The target is protein GrpE from Gammaproteobacteria.

Target sequence: MTKKRQKNGKSDENHDLDINHDVDKQLDESIDVADENQEINELKDKLLRSRAELENFKKRHETEIEKALKFGVESLLVELVSVIDNLERAISSFSKDSNQEDIEGIDLTLKSFESTLEKFNMRPINPLNENFNPEQHEAVGTVKQKNSEENSVIEVLQRGWQLHNRNVRPARVIVVKNEE

Starting binder sequence: MKEKYKKAMDELIRELKELAEKYPEDFKEIAEAIIEALKARINPENEEFAKEFIKRLIEILKEA

Computed backbone of the complex, before any changes:
């Protein structure tokens, strides 16, 4: 039996009659076409899924890269706050006996660090004369002051800092408490 | 440059060197931003400090 006879052989096995041979041949061709279409559709589906997986992979890696850049710089930015605190303390210690040019040089440096932190989305929390906000402020003391609004911040002992929309360090403040 | 002024600069540069060692890639980006901000604020009253500080920052960046 040749390959042609095997194809016709299934028809011949099932079809001692010519009618059965023609029907079997049409069914064999129809099944072969259906198998090819099913294979094409499966390959198309696999390709579509593979493209979707590739696009999701690209999005994940872009997000991971952005995250790594943000968190790497964030740690340094938080430590730069200590530099700013030291500069503020230095200005305070260079009292009225200090040369004006020395004070202006340190003030320049302070302003430049602050501008740099703001460029990187760090903003100071300096809530003098604002209402106490426990999410952004830490009350380290209270005073009685009749002419001031209850729960207002009357003194900022140390500025707080916010990075993007996250509080990195609360402002340390003194709050008005007229009752208690 | 006066002694208190030089002392303040030396202390600041020491702290920045420590940060540069701790965050070598990120420090470059921030130091360049600081230099740019200093340049934008230079005036006759602060010129000596600003130029020396920029010079010292560039030296830290070359060592990193």
């Amino acid at each position: 039996m040749t390959k042609k006879r095997q194809k016709n052989g299934k028809s011949d096995e099932n079809h001692d009659l010519d009618i059965n041979h023609d029907v079997d041949k049409q069914l064999d061709e129809s099944i072969d076409v259906a198998d090819e279409n099913q294979e094409i559709n499966e390959l198309k589906d696999k390709l579509l899924r593979s493209r979707a997986e590739l696009e999701n992979f690209k999005k994940r890696h872009e997000t991971e890269i952005e995250k790594a850049l943000k968190f790497g710089v964030e740690s340094l930015l938080v430590e730069l706050v200590s530099v700013i605190d030291n500069l503020e303390r230095a200005i305070s210690s260079f009292s009225k006996d200090s040369n004006q040019e020395d004070i202006e040089g340190i003030d320049l440096t302070l302003k430049s660090f602050e501008s740099t932190l703001e460029k990187f989305n760090m903003r100071p929390i300096n809530p003098l004369n604002e209402n106490f906000n426990p999410e952004q402020h830490e009350a380290v003391g209270t005073v009685k002051q009749k002419n001031s609004e209850e729960n207002s911040v009357i003194e900022v002992l140390q500025r707080g800092w916010q990075l993007h929309n996250r509080n990195v360090r609360p402002a340390r403040v003194i709050v008005v408490k007229n009752e208690e | 440059m006066k002694e208190k002024y030089k002392k303040a600069m030396d202390e600041l540069i020491r702290e920045l060197k420590e940060l540069a060692e701790k965050y070598p890639e990120d420090f470059k980006e921030i130091a360049e931003a600081i230099i740019e901000a200093l340049k934008a604020r230079i005036n006759p009253e602060n010129e000596e400090f600003a130029k020396e500080f920029i010079k010292r920052l560039i030296e830290i960046l070359k060592e990193a």

All the structures and outcomes described here are computed predictions, and none has been checked by experiment.

The first design, F49Q, was predicted to bind more loosely than the starting binder. Phe49, in the binder's third helix, had rested against target Gly105, and with glutamine there the binder could not be placed reliably. A helical glycine leaves a shallow patch that an aromatic ring can cover, and a flexible amide probably covered it less well. Phenylalanine stayed.

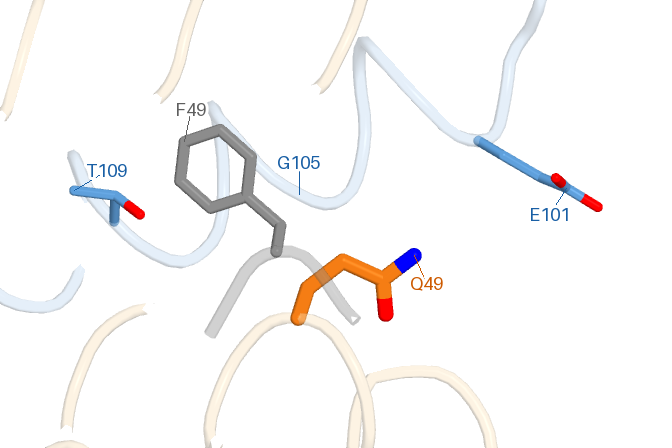
The F49Q site with target Glu101, Gly105 and Thr109, showing the old side chain in gray, the new one in orange and target residues in blue. Throughout, dashed lines are the polar contacts of just the one model drawn; a bond that most other predictions lack is treated as absent in the text.

When F49R was introduced, the modelled complex was far tighter. Arginine kept the contact with target Gly105, reached Glu101 and formed a salt bridge with Asp102, so it seems to have supplied both cover for the glycine and a charge suited to the acids nearby. Elsewhere, binder Met1 met target Asp97, and binder Arg41 gained a hydrogen bond to target Ser115. This became the best design so far.

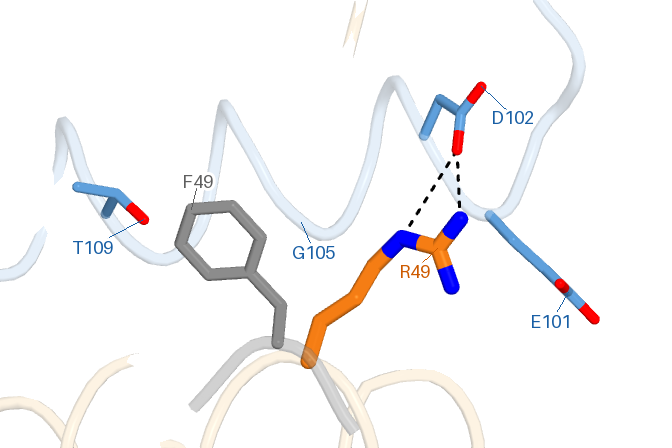
The F49R substitution beside target Glu101, Asp102, Gly105 and Thr109.

The A33V variant was compared with that design, and its predicted binding was much worse. Ala33, in the binder's second helix, had sat against target Phe120, whereas valine gave no convincing complex. A side chain that branches so close to the backbone may have crowded this spot, and valine is also a poorer helix former. Alanine was retained.

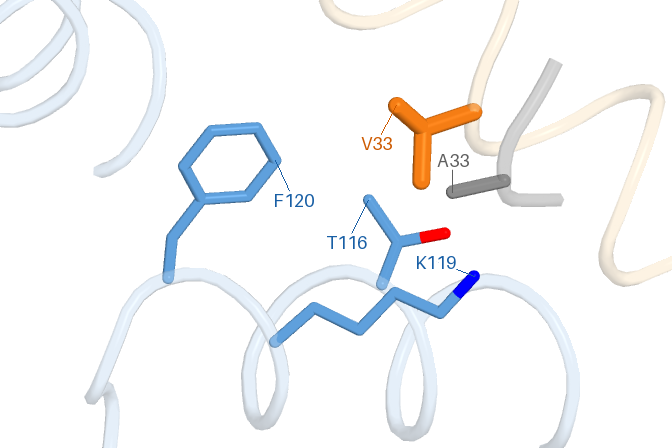
The A33V substitution with target Thr116, Lys119 and Phe120.

With L19I, computed binding weakened sharply. Leu19, in the binder's first helix, had lain against target Leu76 and Glu79, and the isoleucine variant had no well-defined binding mode. The two side chains are equal in size and similarly hydrophobic, which points to shape as the likely difficulty.

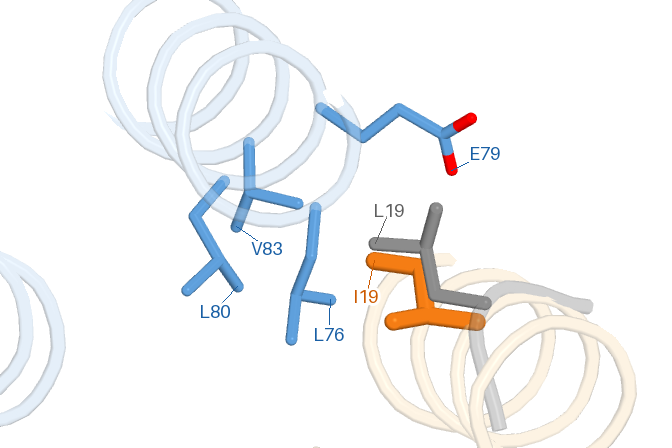
The L19I substitution among target Leu76, Glu79, Leu80 and Val83.

For L19F, the prediction was much worse binding. Replacing the same leucine with a ring again left the binder's placement uncertain. Taken together, the two substitutions suggested that the surface around target Leu76 and Glu79 accepted neither earlier branching nor extra bulk, and binder Leu19 stayed.

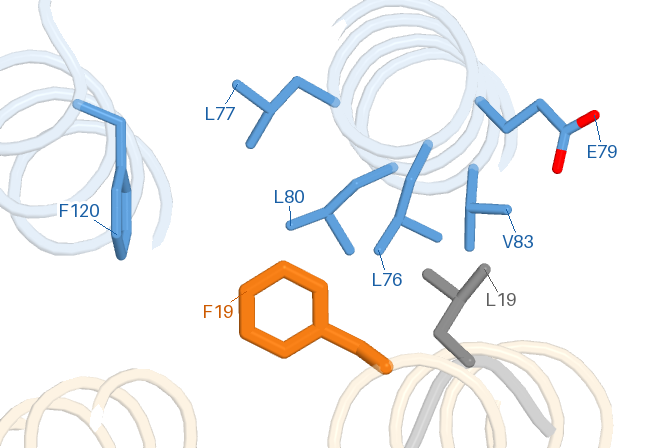
The L19F substitution with target Leu76, Leu77, Glu79, Leu80, Val83 and Phe120.

Y23A was expected to bind far more loosely than the best design so far. Tyr23, in the loop after the binder's first helix, had touched target Ser75, Leu76 and Glu79 and hydrogen-bonded to that glutamate. Alanine yielded no dependable complex, plausibly because a methyl group could replace neither the broad ring nor its hydroxyl.

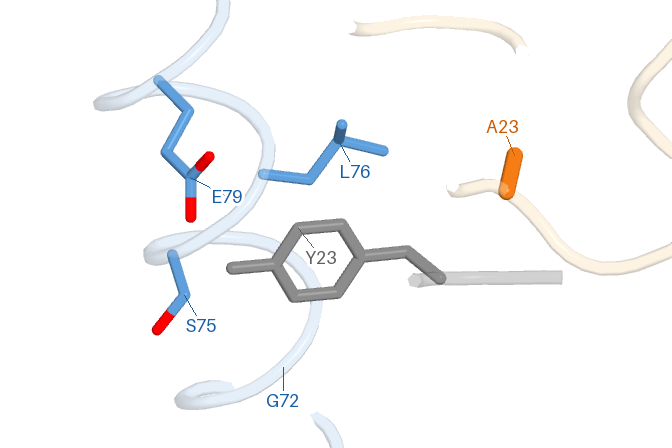
The Y23A variant laid onto the earlier design's pose, near target Gly72, Ser75, Leu76 and Glu79.

When Y23L was introduced, the predicted complex was much weaker, and its geometry was uncertain. Leucine offered more hydrophobic surface than alanine, but apparently that was not enough. The flat ring, the hydrogen bond to target Glu79, or both probably mattered, and the binder kept Tyr23.

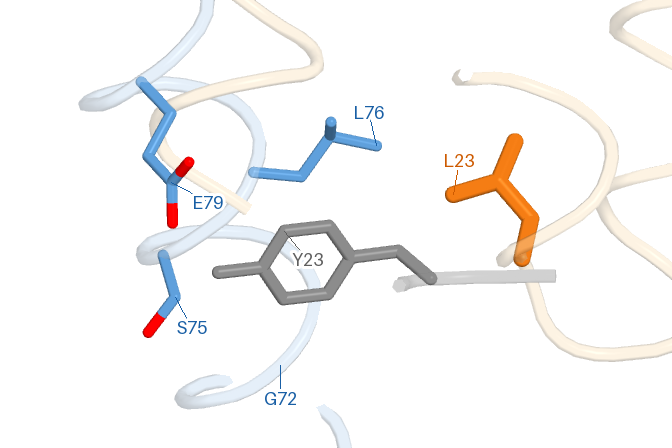
The Y23L variant superimposed on the earlier design's pose, with target Gly72, Ser75, Leu76 and Glu79.

The L38D variant was set against the best design so far, and its computed binding was far worse. Leu38, in the binder's second helix, had nestled against target Leu108 and Ser112. No reliable arrangement emerged with aspartate, which presumably removed that packing and put a charge beside a hydrophobic side chain. It was not kept.

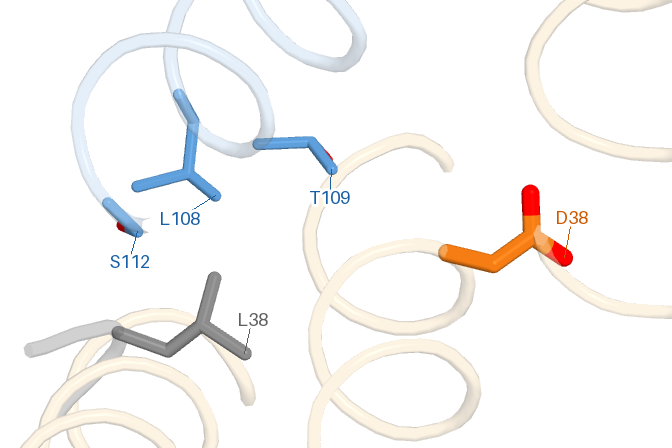
The L38D variant laid onto the earlier design's pose, beside target Leu108, Thr109 and Ser112.

With A33D, predicted binding improved. Binder Ala33 had contacted only target Phe120, while aspartate kept that contact, added Thr116 and Lys119, and made a salt bridge with the lysine. Given the valine result, the position seemed to accept a larger residue when it could pair with that charge. Binder Lys4 also gained a hydrogen bond to the backbone of target Ser93. In exchange, binder Leu12 lost touch with target Phe113, and binder Asp26 and Arg41 lost their respective hydrogen bonds to the target's Val73 backbone and Ser115. A33D was carried forward with F49R.

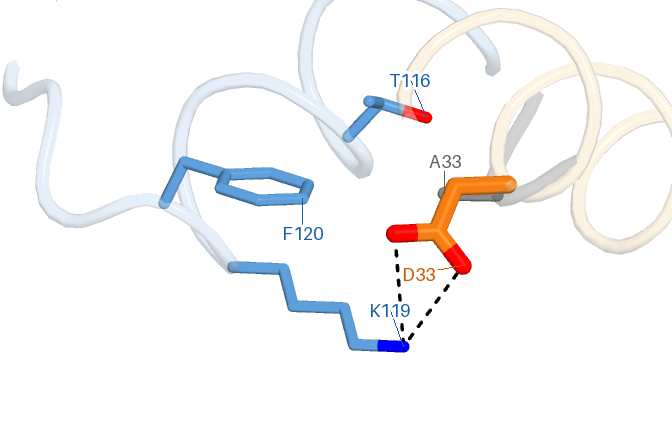
The A33D substitution facing target Thr116, Lys119 and Phe120.

For K22L, the expectation was much poorer binding. Lys22, at the end of the binder's first helix, had formed a salt bridge with target Glu79. Leucine cannot make that pairing, which may be why the binder no longer settled into a clear position. Lysine remained.

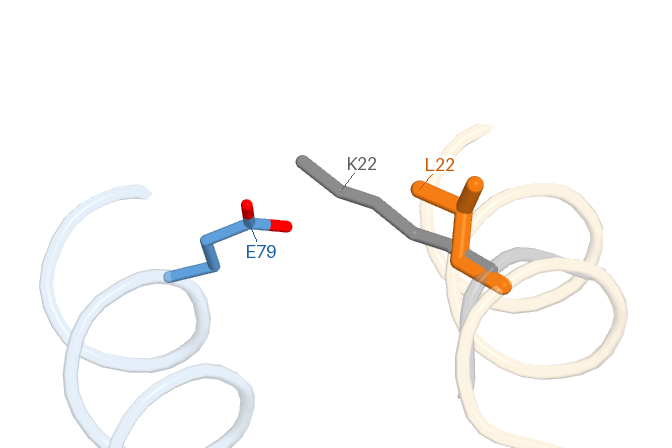
The K22L substitution next to target Glu79.

R49Q was predicted to bind far more loosely than the best design so far. By this stage binder Arg49 lay over target Gly105 and formed salt bridges with both Glu101 and Asp102. Glutamine once more gave no trustworthy complex, suggesting that a long polar side chain was a poor substitute without the positive charge. Arginine was kept.

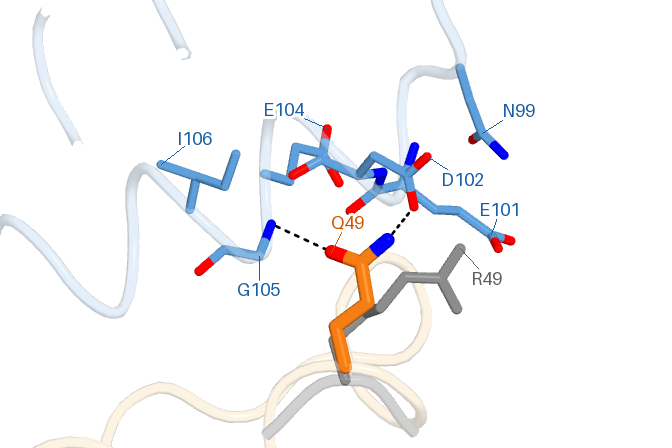
The R49Q substitution with the surrounding target residues, including Glu101, Asp102, Glu104 and Gly105.

When K2S was introduced, the modelled complex was tighter. Lys2, in the binder's N-terminal loop, had only grazed target Asp102, whereas serine hydrogen-bonded to it through both side chain and backbone. These short, well-placed bonds were probably worth more than a mobile positive charge. Binder Glu15 also picked up a contact with target Val83, and K2S joined the best design so far.

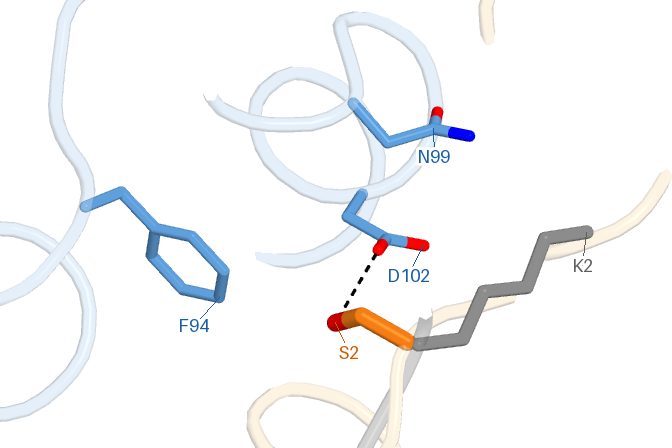
The K2S substitution near target Phe94, Asn99 and Asp102.

The R41N variant was compared with this design, and its predicted binding was about equivalent. Arg41, in the binder's second helix, had lain along target Leu108 and Lys111, while the shorter asparagine just brushed Leu108. Binder Leu12 regained target Phe113, and binder Tyr5 lost target Gly105. Either these shifts balanced out or the arginine's contacts contributed little. The substitution was not adopted.

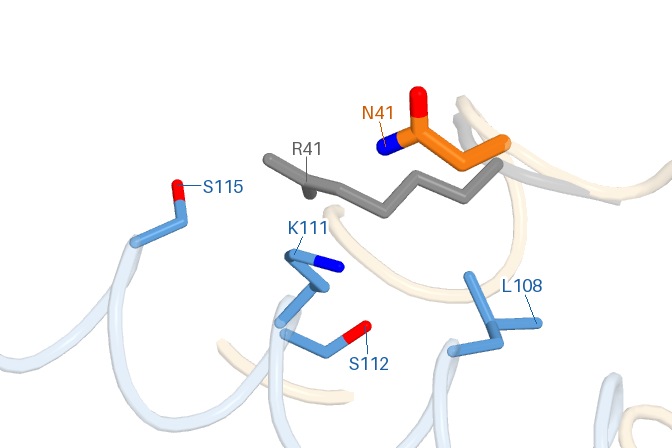
The R41N substitution with target Leu108, Lys111, Ser112 and Ser115.

With L16E, computed binding fell steeply. Leu16, in the binder's first helix, had leaned on target Phe113, and the glutamate variant could not be positioned with any certainty. Burying a carboxylate in such nonpolar surroundings would be costly and might also disturb the binder's own core. Leucine stayed.

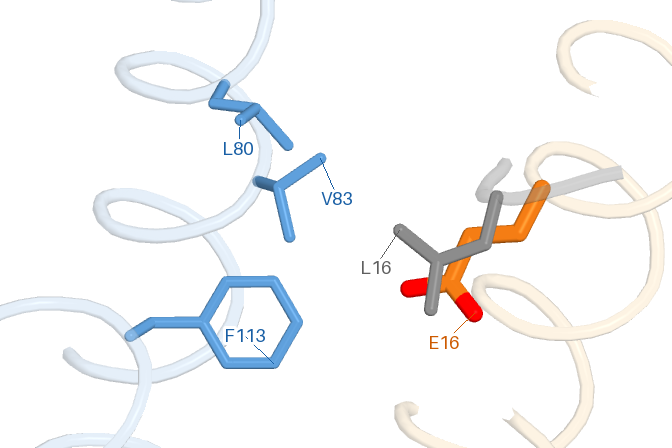
The L16E variant superimposed on the earlier design's pose, with target Leu80, Val83 and Phe113.

For I30V, the prediction was essentially no change in binding. Ile30, in the binder's second helix, had contacted target Leu76, Thr116 and Phe120, and valine kept Leu76 and Phe120. Binder Asp33 also lost its hydrogen bond to target Thr116 and its packing against Thr116 and Lys119. The contacts alone do not explain why these losses cost so little. Isoleucine was retained.

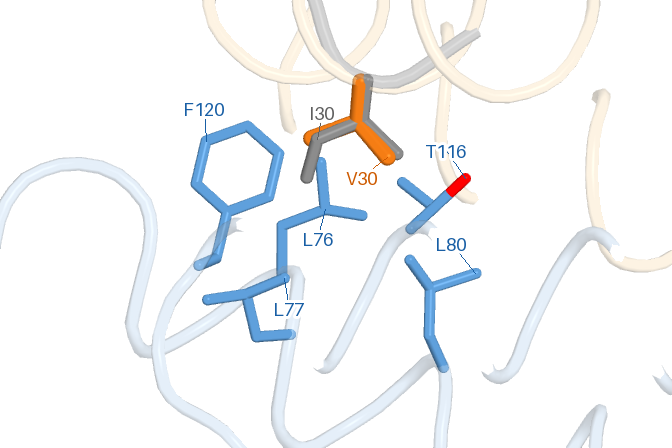
The I30V substitution among target Leu76, Leu77, Leu80, Thr116 and Phe120.

The best design overall was K2S+A33D+F49R, which formed a confidently modelled interface and was predicted to bind far better than the starting binder.

Final binder sequence: MSEKYKKAMDELIRELKELAEKYPEDFKEIAEDIIEALKARINPENEERAKEFIKRLIEILKEA

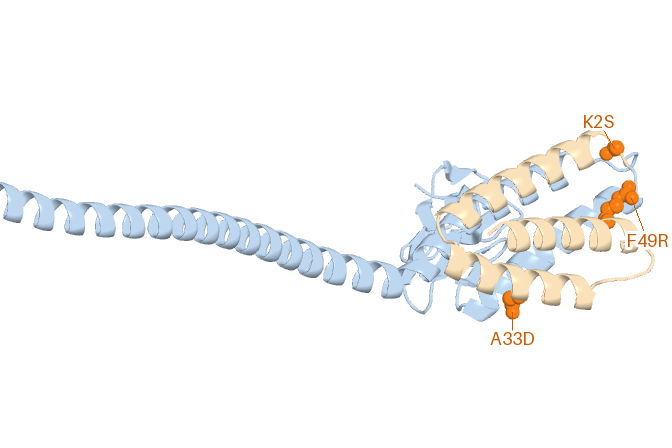
The whole final complex, with the target in pale blue, the binder in pale orange and the side chains changed by K2S+A33D+F49R as orange spheres.

Against this target, the predictions favored a closely fitted hydrophobic center bordered by matched charges. The center called for leucine at binder position 16 against target Phe113, at 19 against Leu76, Glu79 and Leu80, and at 38 against Leu108 and Ser112, along with tyrosine at 23 to cover Leu76 and hydrogen-bond to Glu79. Around it, the preferred binder residues were arginine at 49 for target Glu101 and Asp102, lysine at 22 for Glu79, aspartate at 33 for Lys119, and serine at 2 for hydrogen bonds to Asp102.

Binder positions 30 and 41 were more forgiving, accepting valine and asparagine respectively with no clear predicted gain or loss. The changes to avoid in the binder were acids at 16 or 38, isoleucine or phenylalanine at 19, valine at 33, aliphatic replacements for Tyr23, and loss of the positive charge at 22 or 49.